# Fitting a Nanobody to an Acyl-ACP Thioesterase

How can a binder cover a surface where oily side chains lie beside positively charged ones? It must bury the former while leaving the latter either water or a polar partner. That is the problem posed by this site on an acyl-ACP thioesterase from Eubacteriales, and the binder is a nanobody with three binding loops, CDR1 to CDR3. All structures and binding changes described here are a computational model's predictions, not observations.

Target sequence: MYQIERTVGSSHMNTNGEMRLSAAVDFMQDCCCFQLDSEKELTNYFVSHNITMFLISRQINLIKPAHYGDRLLIRTSIYHLRTSYGFRNTMIYNDKEELLISSYAGGAFVNMNKGGSTIMPKEILRTITTDDKFEGMHYLPRKVSLPKENPEKIFPAAPVYHYYIDHNHHMNNARYLDVAQEYIPNGFIFHTCRIEYKTGARYEDTILPVRYHPEPGIWLISLQDPHGRIFANVEFRAASQSRDLPE

Starting nanobody: QVQLVESGGGSVQAGGSLRLSCAASGTIFDLDKIGWFRQAPGKEREGVAALFTYLGGTYYADSVKGRFTVSLDNAKNTVYLQMNSLKPEDTALYYCAAGDLENDFDDPDEEDAYWGQGTQVTVSA

Computed backbone of the complex, before any changes:
């Protein structure tokens, strides 16, 4: 289990004075990146072969809010690792060891020279620290597919702004949640968010948000280009559709 | 449920070519990866080539690089393996397999991947 500490600052809060979803994801991504950097043999192989981990999915369960000044413990571990992919848990606790957020995420190894998925040597993978899968949450599928029903609403297209772009020259994974969250109905309260990343959006791209309402308590925002190519599908679930909250 | 059916196997002289087909039924379009495997008599099953449909990309075993090419025809729901410059060592029963990201084709205990029945390739000296 790899751990970092953070404090909720003014830049992390939403309009309600609670830590926003995308700030939690930013902390999770930092923790995951630092954990991977600490794996010496993996890092050497990545640099030598121009390979990276590409995030393909995340499920995030909001259990208890965090507020300005709260001290956080972010803990991450890989629980399943194979030659082409891996899964990890990342949890956020307060300084009283109360669980605030639970999550799981999937990643794939990508060769930056050739483009697309690649295979890692088993001997490199054996050097990586793994832990047991976190049993304290309900695991929904990693794939977030479009509902069969027609969209409930299609919104005006918006640009991918330059400040969305990270050092990988693609839209930052947390920014998709910022964008998608703008399109859920006013007053809707969610406790679970699932995202499937399909295509990295770039600065020159345009996002067409397409909203679906497949069931009461579930909203899905598909972030597409104007031609129907999906960047990411983001699903928000109310508490009645979430099973990972402590009883 | 997905069913996979291989075809195109047969006998050929060394230096020849064959094209294997793996026709799929069901909803294979949503699966993340599709691959070709082979098993020679008395040997373990080995990965030959794969397509990663989710992020793109291909994989080839060192023994077949430059000689074999994997491709996908989405309209026909069919994966192909073009095998050129065949050697006697390529003689084996060839299988296609398909699955999601979390299905590990290298794990003999993997239960959730879909496998075909296999097609025999025989390369004579």
């Amino acid at each position: 289990m790899y751990q970092i500490e953070r404090t909720v600052g003014s830049s992390h809060m939403n309009t309600n004075g609670e830590m926003r979803l995308s700030a939690a994801v930013d902390f999770m991504q930092d923790c995951c990146c630092f954990q991977l950097d600490s794996e010496k043999e993996l890092t050497n192989y990545f640099v030598s072969h121009n390979i990276t981990m590409f995030l393909i999915s995340r499920q995030i369960n909001l259990i208890k809010p965090a507020h300005y000044g709260d001290r956080l413990l972010i803990r991450t571990s890989i629980y399943h690792l194979r030659t082409s992919y891996g899964f990890r848990n990342t949890m956020i606790y307060n300084d009283k060891e109360e669980l605030l957020i639970s999550s799981y995420a999937g990643g794939a190894f990508v060769n930056m020279n050739k483009g697309g998925s690649t295979i890692m040597p088993k001997e490199i993978l054996r050097t990586i620290t793994t832990d047991d899968k976190f049993e304290g949450m309900h695991y929904l599928p990693r794939k977030v597919s479009l509902p069969k029903e027609n969209p409930e609403k299609i919104f005006p297209a918006a640009p991918v702004y330059h400040y969305y772009i990270d050092h990988n020259h693609h839209m930052n994974n947390a920014r998709y949640l910022d964008v998608a969250q703008e399109y859920i109905p006013n007053g809707f309260i969610f406790h679970t968010c699932r995202i499937e990343y399909k295509t990295g959006a770039r600065y020159e791209d345009t996002i067409l948000p397409v909203r679906y309402h497949p069931e009461p308590g579930i909203w899905l925002i598909s972030l597409q280009d104007p031609h129907g190519r999906i960047f990411a599908n983001v699903e928000f679930r109310a508490a009645s559709q979430s099973r990972d909250l402590p009883e | 449920q997905v069913q996979l059916v291989e075809s195109g196997g047969g006998s050929v002289q060394a230096g020849g070519s064959l094209r294997l087909s793996c026709a799929a039924s069901g909803t294979i379009f949503d699966l993340d990866k599709i691959g070709w495997f082979r098993q020679a008599p008395g040997k373990e099953r080995e990965g030959v080539a794969a397509l990663f449909t989710y992020l793109g990309g291909t994989y080839y075993a060192d023994s077949v690089k430059g000689r074999f090419t994997v491709s996908l025809d989405n309209a026909k729901n069919t994966v192909y393996l073009q095998m050129n410059s065949l050697k006697p060592e390529d003689t084996a029963l060839y299988y296609c397999a398909a699955g999601d990201l979390e299905n590990d084709f290298d794990d003999p205990d993997e239960e959730d991947a879909y496998w075909g029945q296999g097609t025999q390739v025989t390369v004579s000296a």

Numbering runs sequentially along each chain, not by an antibody scheme. Substitutions are always in the nanobody, and each mutant is compared with the parent sequence, meaning the best design so far.

## 1. What does Leu31→Phe/Lys33→Tyr/Asp109→Ser do?

In CDR1, Leu31 grazes the target's Lys143 and Lys33 its Ser84 and Tyr85; Asp109 in CDR3 has no steady partner. Predicted binding is essentially unchanged, and the parent stays. Phe31 still only grazes Lys143, while Tyr33 and Ser109 make no lasting contact, so the new side chains probably have little to act on.

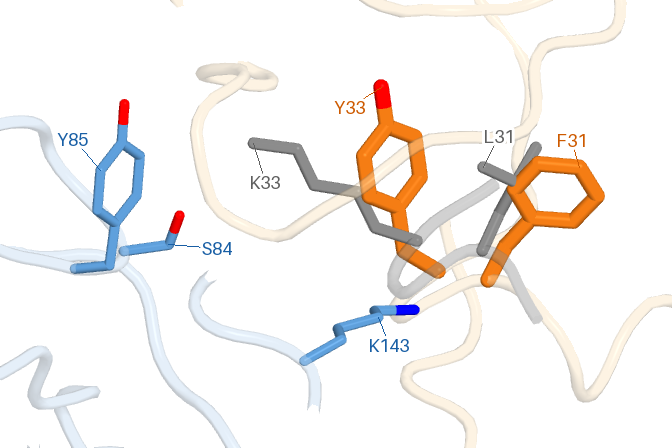
Leu31→Phe and Lys33→Tyr near target Ser84, Tyr85 and Lys143, with old side chains gray, new ones orange and target residues blue. Each close-up shows one of several predicted models, with close polar atoms joined by dashes; the discussion ignores those that don't recur across predictions.

## 2. How does Tyr54→Leu/Gly99→Leu/Leu101→Ile fare?

Tyr54 in CDR2 lies against the target's Ile56 and hydrogen-bonds to its Tyr197 backbone. In CDR3, Gly99 has no steady contact, and Leu101 rests on target Ile56 and Tyr85.

Predicted affinity increases, and this mutant becomes the parent. Ile101 keeps those partners and adds Arg142, Leu54 only brushes Arg142, and Leu99 finds no steady partner. The binder's Asp104 and Asp106 gain hydrogen bonds to target Thr83, although salt bridges to Arg142 are lost. The loops may sit better, but no single substitution can be credited.

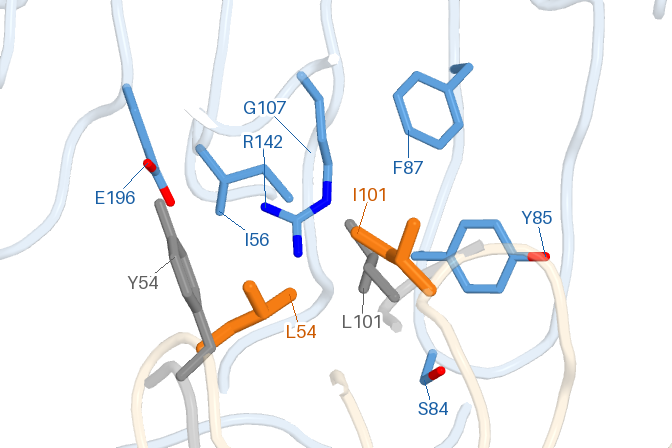
Leu101→Ile and Tyr54→Leu among target residues including Ile56, Tyr85, Phe87 and Arg142.

## 3. What follows from Phe29→Ser/Tyr59→Leu/Asp112→Phe?

Only Tyr59, in CDR2, has a steady partner, the target's Ile119. The combination is predicted to improve binding and is carried forward.

Leu59 still covers Ile119, Ser29 skims target Lys143, and Phe112 makes no lasting contact. The nanobody shifts: its Asp32 forms salt bridges with target Arg142 and Lys143 and its Leu54 meets Ala108, while its Asp104 leaves Arg82. The gain may come from this repositioning as a whole.

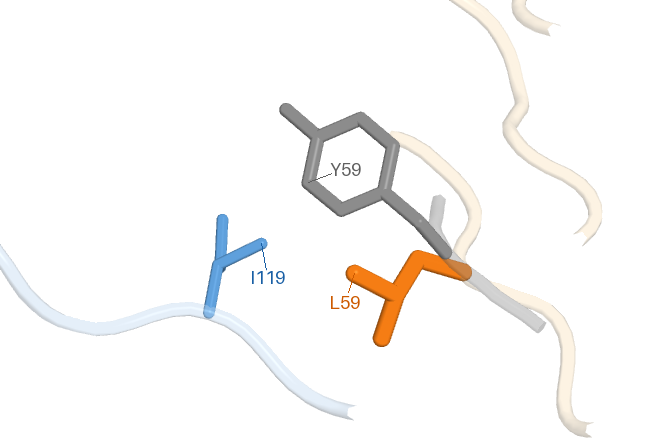
Tyr59→Leu beside target Ile119.

## 4. What is the effect of Glu110→Asp?

Glu110 in CDR3 makes glancing contact with the target's Arg82. Shortening it is predicted to be harmless, without displacing the parent. Asp110 has no steady partner, and the binder's Asp104 pairs with Arg82. This position appears peripheral.

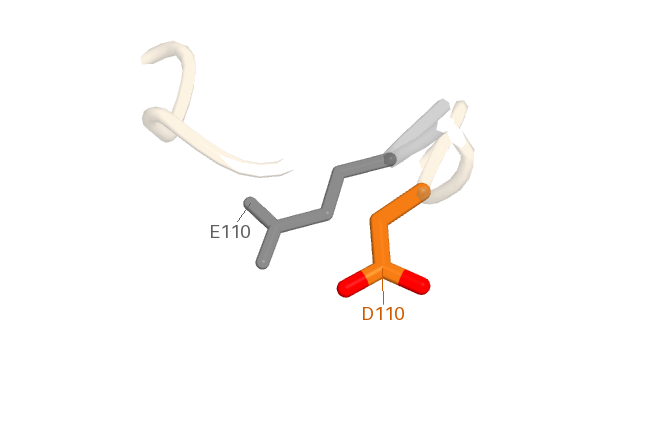
Glu110→Asp, with no target residue close enough to draw.

## 5. How does Phe52→Trp/Leu55→Ile/Pro108→Gln compare?

In CDR2, Phe52 rests on the target's Ser117 and Ile119, and Leu55 on its Phe54, Ile56 and Ala108. Pro108 in CDR3 just reaches target Arg82.

Predicted affinity decreases sharply. Trp52 trades Ile119 for Ser84, Ile55 moves to Val110 and Ser117, and Gln108 remains marginal. The binder's Leu54 and Leu59 also lose hydrophobic contacts. A larger ring and a branch nearer the backbone may together unseat CDR2.

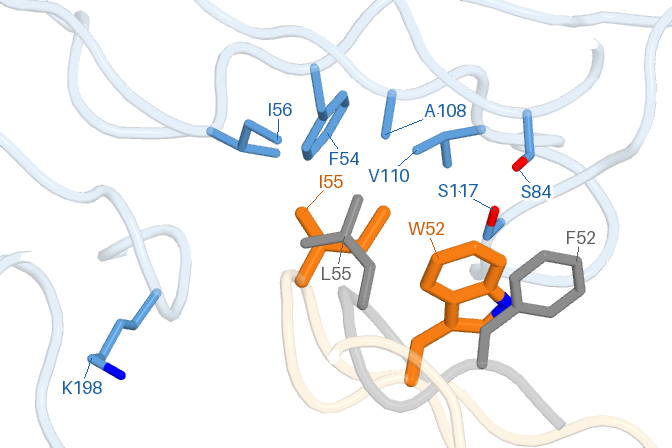
Leu55→Ile and Phe52→Trp with target residues including Phe54, Ile56, Ser84, Val110 and Ser117.

## 6. What comes of Ser29→Val/Phe52→Gly/Glu102→Ile?

Ser29 skims the target's Lys143, and Phe52 covers its Ser117 and Ile119. Glu102 in CDR3 lies along target Pro141 and Arg142, hydrogen-bonding to the backbone of Arg142 and Lys143.

The mutant is far inferior by the computed score, and the model cannot place it reliably. Glycine removes a packing surface and isoleucine cannot make side-chain hydrogen bonds; either loss could be responsible.

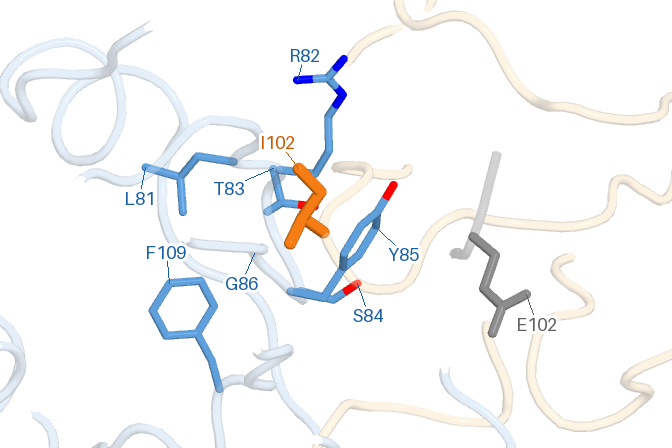
Glu102→Ile laid onto the parent's pose, near target residues including Arg82, Thr83, Ser84 and Tyr85.

## 7. What happens with Asp32→Gly/Lys33→Arg/Leu59→Val?

Asp32 pairs with the target's Arg142 and Lys143. Lys33 lightly touches target Thr83, Ser84 and Ile119, and Leu59 leans on that same Ile119.

Predicted binding is reduced. Gly32 has no steady contact, and the shorter Val59 scarcely reaches Ile119. Arg33 hydrogen-bonds to Thr83 and meets Ile119, and the binder's Asp30 pairs with Lys143, but these gains apparently fail to offset the lost charge pairing and packing.

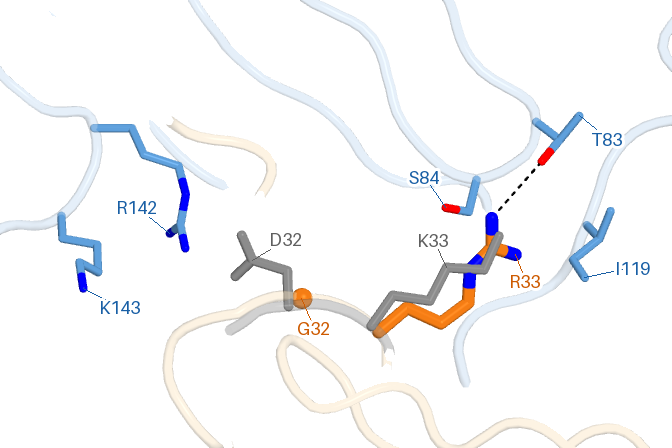
Lys33→Arg and Asp32→Gly near target Thr83, Ser84, Ile119, Arg142 and Lys143.

## 8. Where does Phe52→Ile/Asp109→Glu/Glu110→Pro lead?

Phe52 sits on the target's Ser117 and Ile119. In this parent, Asp109 forms a salt bridge with target Arg126 and a backbone hydrogen bond to Lys122, while Glu110 grazes Arg82.

These substitutions are predicted to impair binding severely, and no dependable pose emerges. Isoleucine lacks phenylalanine's flat face, glutamate moves the charge outward and proline constrains the loop, so the cause is ambiguous.

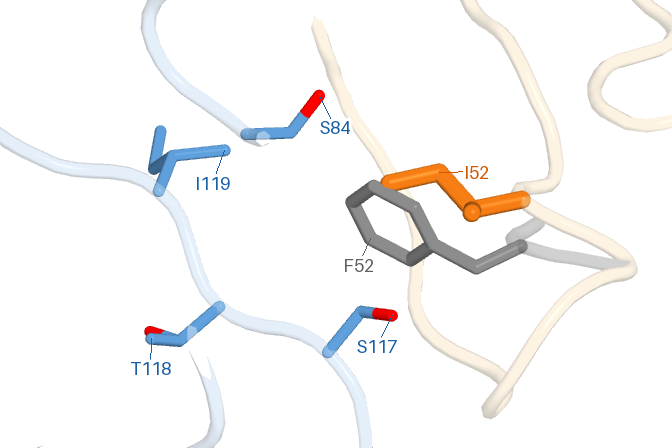
Phe52→Ile beside target Ser84, Ser117, Thr118 and Ile119.

## 9. What does Leu54→Phe change?

The binder's Leu54 nestles against the target's Ile56 and Ala108. The substitution is predicted to be harmful. Phe54 keeps the same partners, so the contacts do not explain the decline. A rigid ring may fit less well than leucine, consistent with the earlier gain when tyrosine was replaced here.

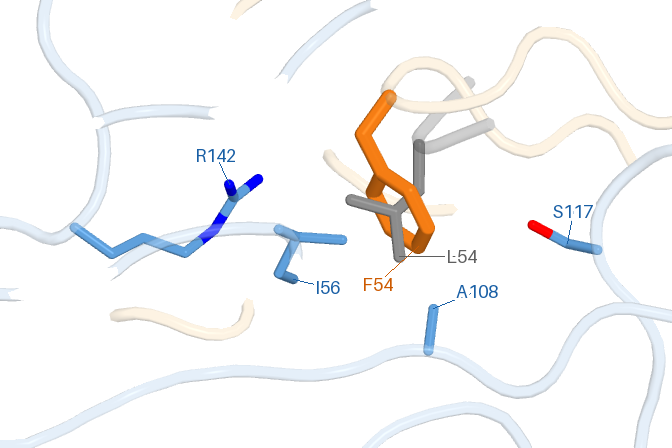
Leu54→Phe with target Ile56, Ala108, Ser117 and Arg142.

## 10. What results from Asp30→Tyr/Glu102→Trp/Glu111→Gln?

Asp30's backbone hydrogen-bonds to the target's Lys143, and Glu102 engages its Pro141–Lys143 loop. Glu111 in CDR3 contacts target Arg82 and Lys122 and hydrogen-bonds to Thr83.

Predicted affinity decreases greatly, with no trustworthy placement. Removing three negative charges beside a basic surface is a plausible cause, as is the added bulk.

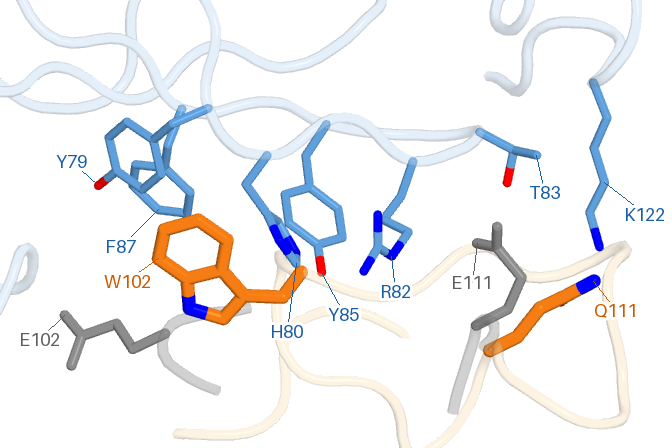
Glu102→Trp and Glu111→Gln laid onto the parent's pose, near target residues including Arg82, Thr83, Tyr85 and Lys122.

## 11. How does Leu55→Met compare?

Leu55 fills a hydrophobic patch formed by the target's Phe54, Ile56 and Ala108. Predicted binding is about the same, so leucine stays. Met55 gives up Ile56 but reaches Val110, Gly116 and Ser117, with a backbone hydrogen bond to the last. The flexible chain seems to exchange one adequate fit for another.

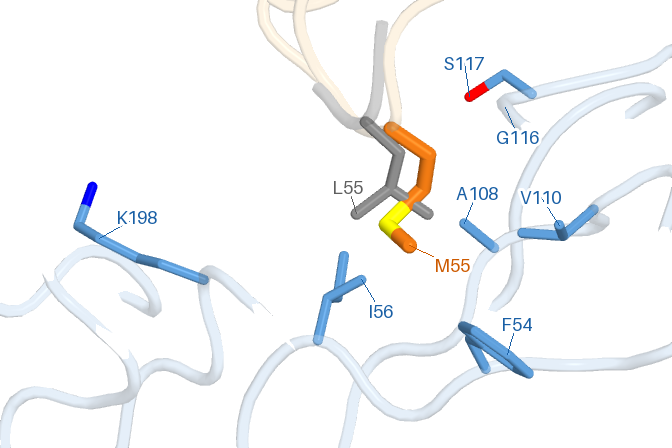
Leu55→Met among target residues including Phe54, Ile56, Ala108, Val110 and Ser117.

## 12. What does Asp30→Ser/Ile101→Thr/Pro108→Thr do?

Asp30 holds the target's Lys143 through its backbone, Ile101 lies against target Tyr85, Phe87 and Arg142, and Pro108 brushes Arg82. The set is predicted to be harmless, and the parent is retained.

Ser30 keeps the backbone bond, which needs no particular side chain. Thr101 preserves the aromatic contacts and hydrogen-bonds to Arg142, and Thr108's backbone bonds to Arg82. These gains may balance the binder's Asp109 losing target Lys122 and Arg126.

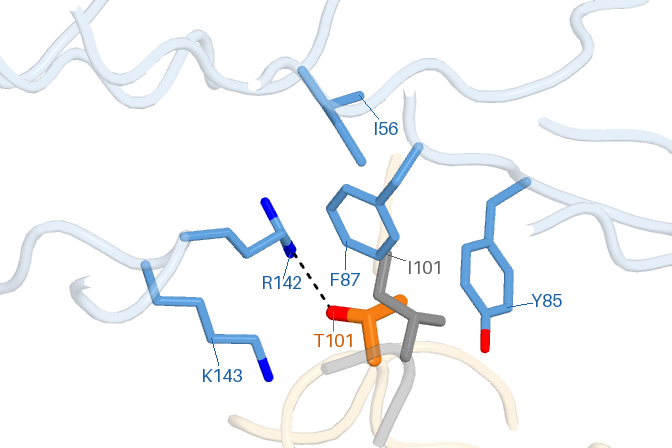
Ile101→Thr with target Ile56, Tyr85, Phe87, Arg142 and Lys143.

## 13. What is the effect of Gly56→Ile?

Gly56 in CDR2 makes a backbone-to-backbone hydrogen bond with the target's Ser117. The substitution is predicted to be very harmful. The bond disappears, and the new isoleucine only skims target Gly115, Gly116 and Ser117. The binder's Leu54 and Leu55 also lose contacts. Glycine probably permits a backbone shape or close approach that isoleucine cannot.

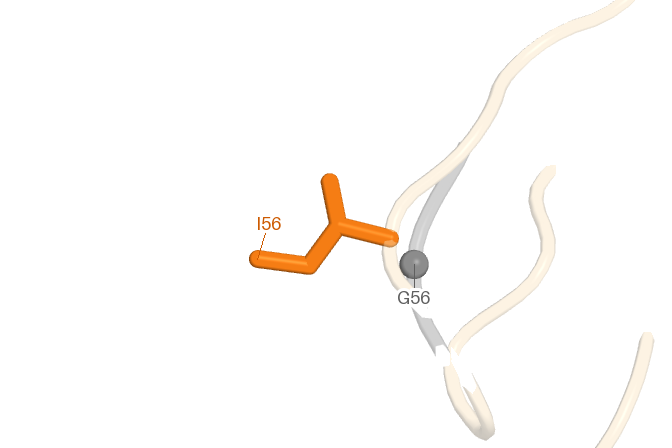
Gly56→Ile, with no target residue near enough to draw.

## 14. How does Ile101→Leu fare?

Ile101 contacts the target's Tyr85, Phe87 and Arg142. With the original leucine restored, predicted binding is effectively unchanged, and isoleucine stays. Leu101 reaches the same partners, suggesting that branching matters little here and that this substitution was not the main source of mutant 2's gain.

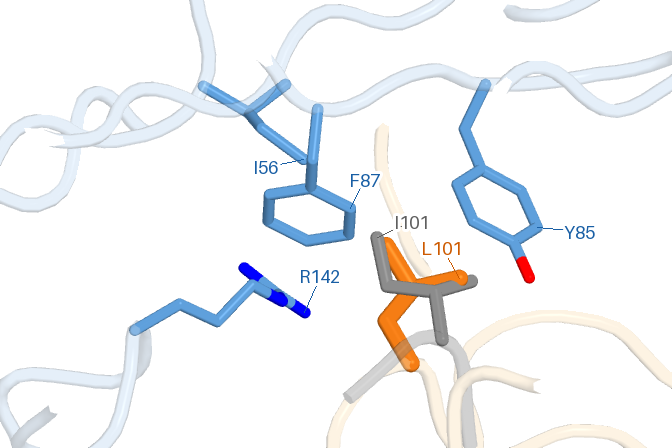
Ile101→Leu beside target Ile56, Tyr85, Phe87 and Arg142.

## 15. What follows from Leu54→Tyr/Ile101→Asp/Asp109→Gly?

Leu54 touches the target's Ile56 and Ala108, Ile101 its Tyr85, Phe87 and Arg142, and Asp109 its Lys122 and Arg126.

Predicted binding is greatly reduced, and the pose is uncertain. The mutant returns a ring to position 54, puts a charge where aromatic rings may shield it from water, and removes a salt-bridge partner. Any of these could contribute.

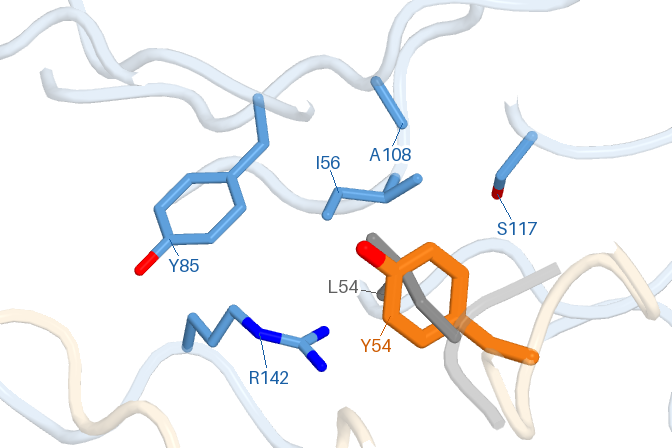
Leu54→Tyr near target Ile56, Tyr85, Ala108, Ser117 and Arg142.

## 16. What comes of Phe105→Ser?

Phe105 in CDR3 hydrogen-bonds to the target's Arg82 through its backbone; its ring has no steady partner. Predicted affinity increases, making this the new parent.

Ser105 makes no lasting contact, but neighbouring Asp104 gains a salt bridge with Arg82. Shedding an unused ring may let the loop settle. That bridge also appears in mutants 4 and 11 without benefit, so it is not a full explanation.

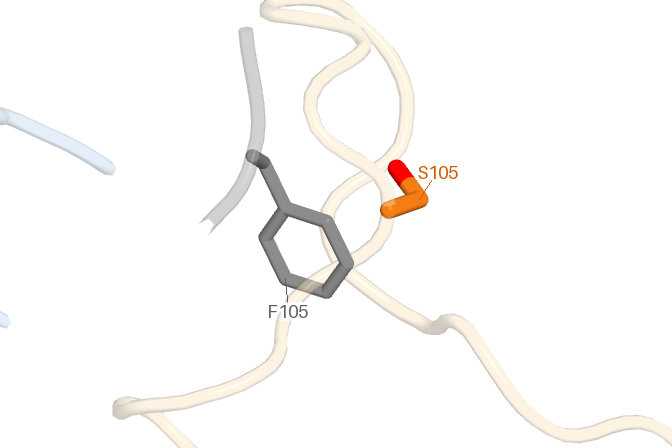
Phe105→Ser with the old binder laid onto the new pose and no target residue close enough to draw.

## 17. What happens with Leu55→Met/Asp104→Glu/Asp109→Ser?

Leu55 rests on the target's Phe54 and Ile56. Asp104 hydrogen-bonds to target His80 and Tyr85 and pairs with Arg82, while Asp109 holds Lys122 and Arg126.

The combination is predicted to impair binding and is set aside. Met55 again extends toward Val110 and Ser117, Glu104 keeps aspartate's partners, and Ser109 loses its own. That loss is a candidate cause, since Asp109 had no partner when serine was tolerated in mutant 1. However, mutant 12 lost these contacts without penalty, so the longer Glu104 may also matter.

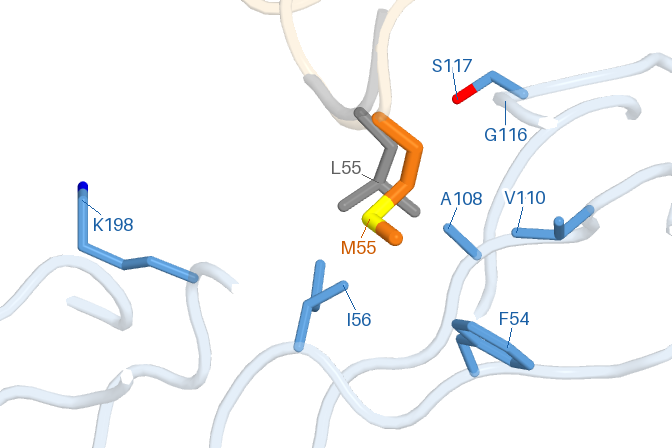
Leu55→Met with target residues including Phe54, Ile56, Val110, Gly116 and Ser117.

## What this target wants

The best design is mutant 16, carrying Phe29→Ser/Tyr54→Leu/Tyr59→Leu/Gly99→Leu/Leu101→Ile/Phe105→Ser/Asp112→Phe. Its predicted binding is greatly improved over the start, with moderate confidence in the modelled interface.

Final nanobody: QVQLVESGGGSVQAGGSLRLSCAASGTISDLDKIGWFRQAPGKEREGVAALFTLLGGTLYADSVKGRFTVSLDNAKNTVYLQMNSLKPEDTALYYCAALDIENDSDDPDEEFAYWGQGTQVTVSA

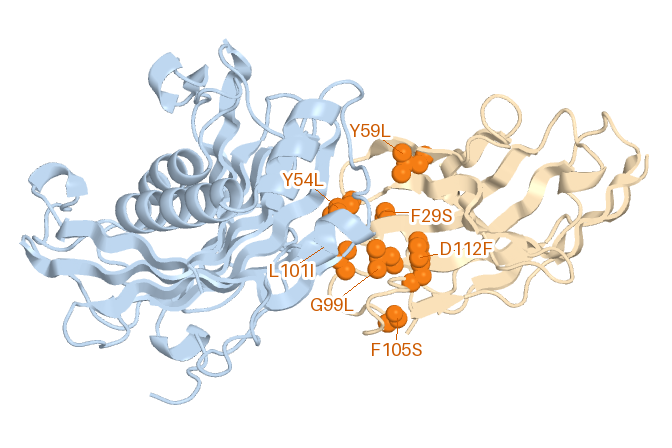
The final complex, with the target pale blue, the binder pale orange and side chains that differ from the start as orange spheres.

The predictions favor a closely fitted, hydrophobic CDR2: Phe52 against the target's Ser117, Leu54 on its Ala108, leucine or methionine at 55 on its Phe54, and Leu59 on its Ile119. Gly56 preserves the backbone bond to target Ser117. In CDR3, Leu99 ends up against target Tyr85, and position 101 suits a medium-sized, uncharged side chain facing Tyr85 and Phe87. Serine is preferred to phenylalanine at 105.

Around this core, they favor keeping acids: Asp32 for the target's Arg142 and Lys143, Glu102 for the backbone of its Arg142, Asp104 for its Arg82, Asp109 for its Arg126 and Glu111 for its Thr83.

The clearest things to avoid, each tested alone, are a phenylalanine ring at binder position 54 and a bulky, branched residue at 56. Every mutant that replaces Phe52 or Glu102, or puts a charge at 101, also does far worse in the predictions, though always alongside other substitutions.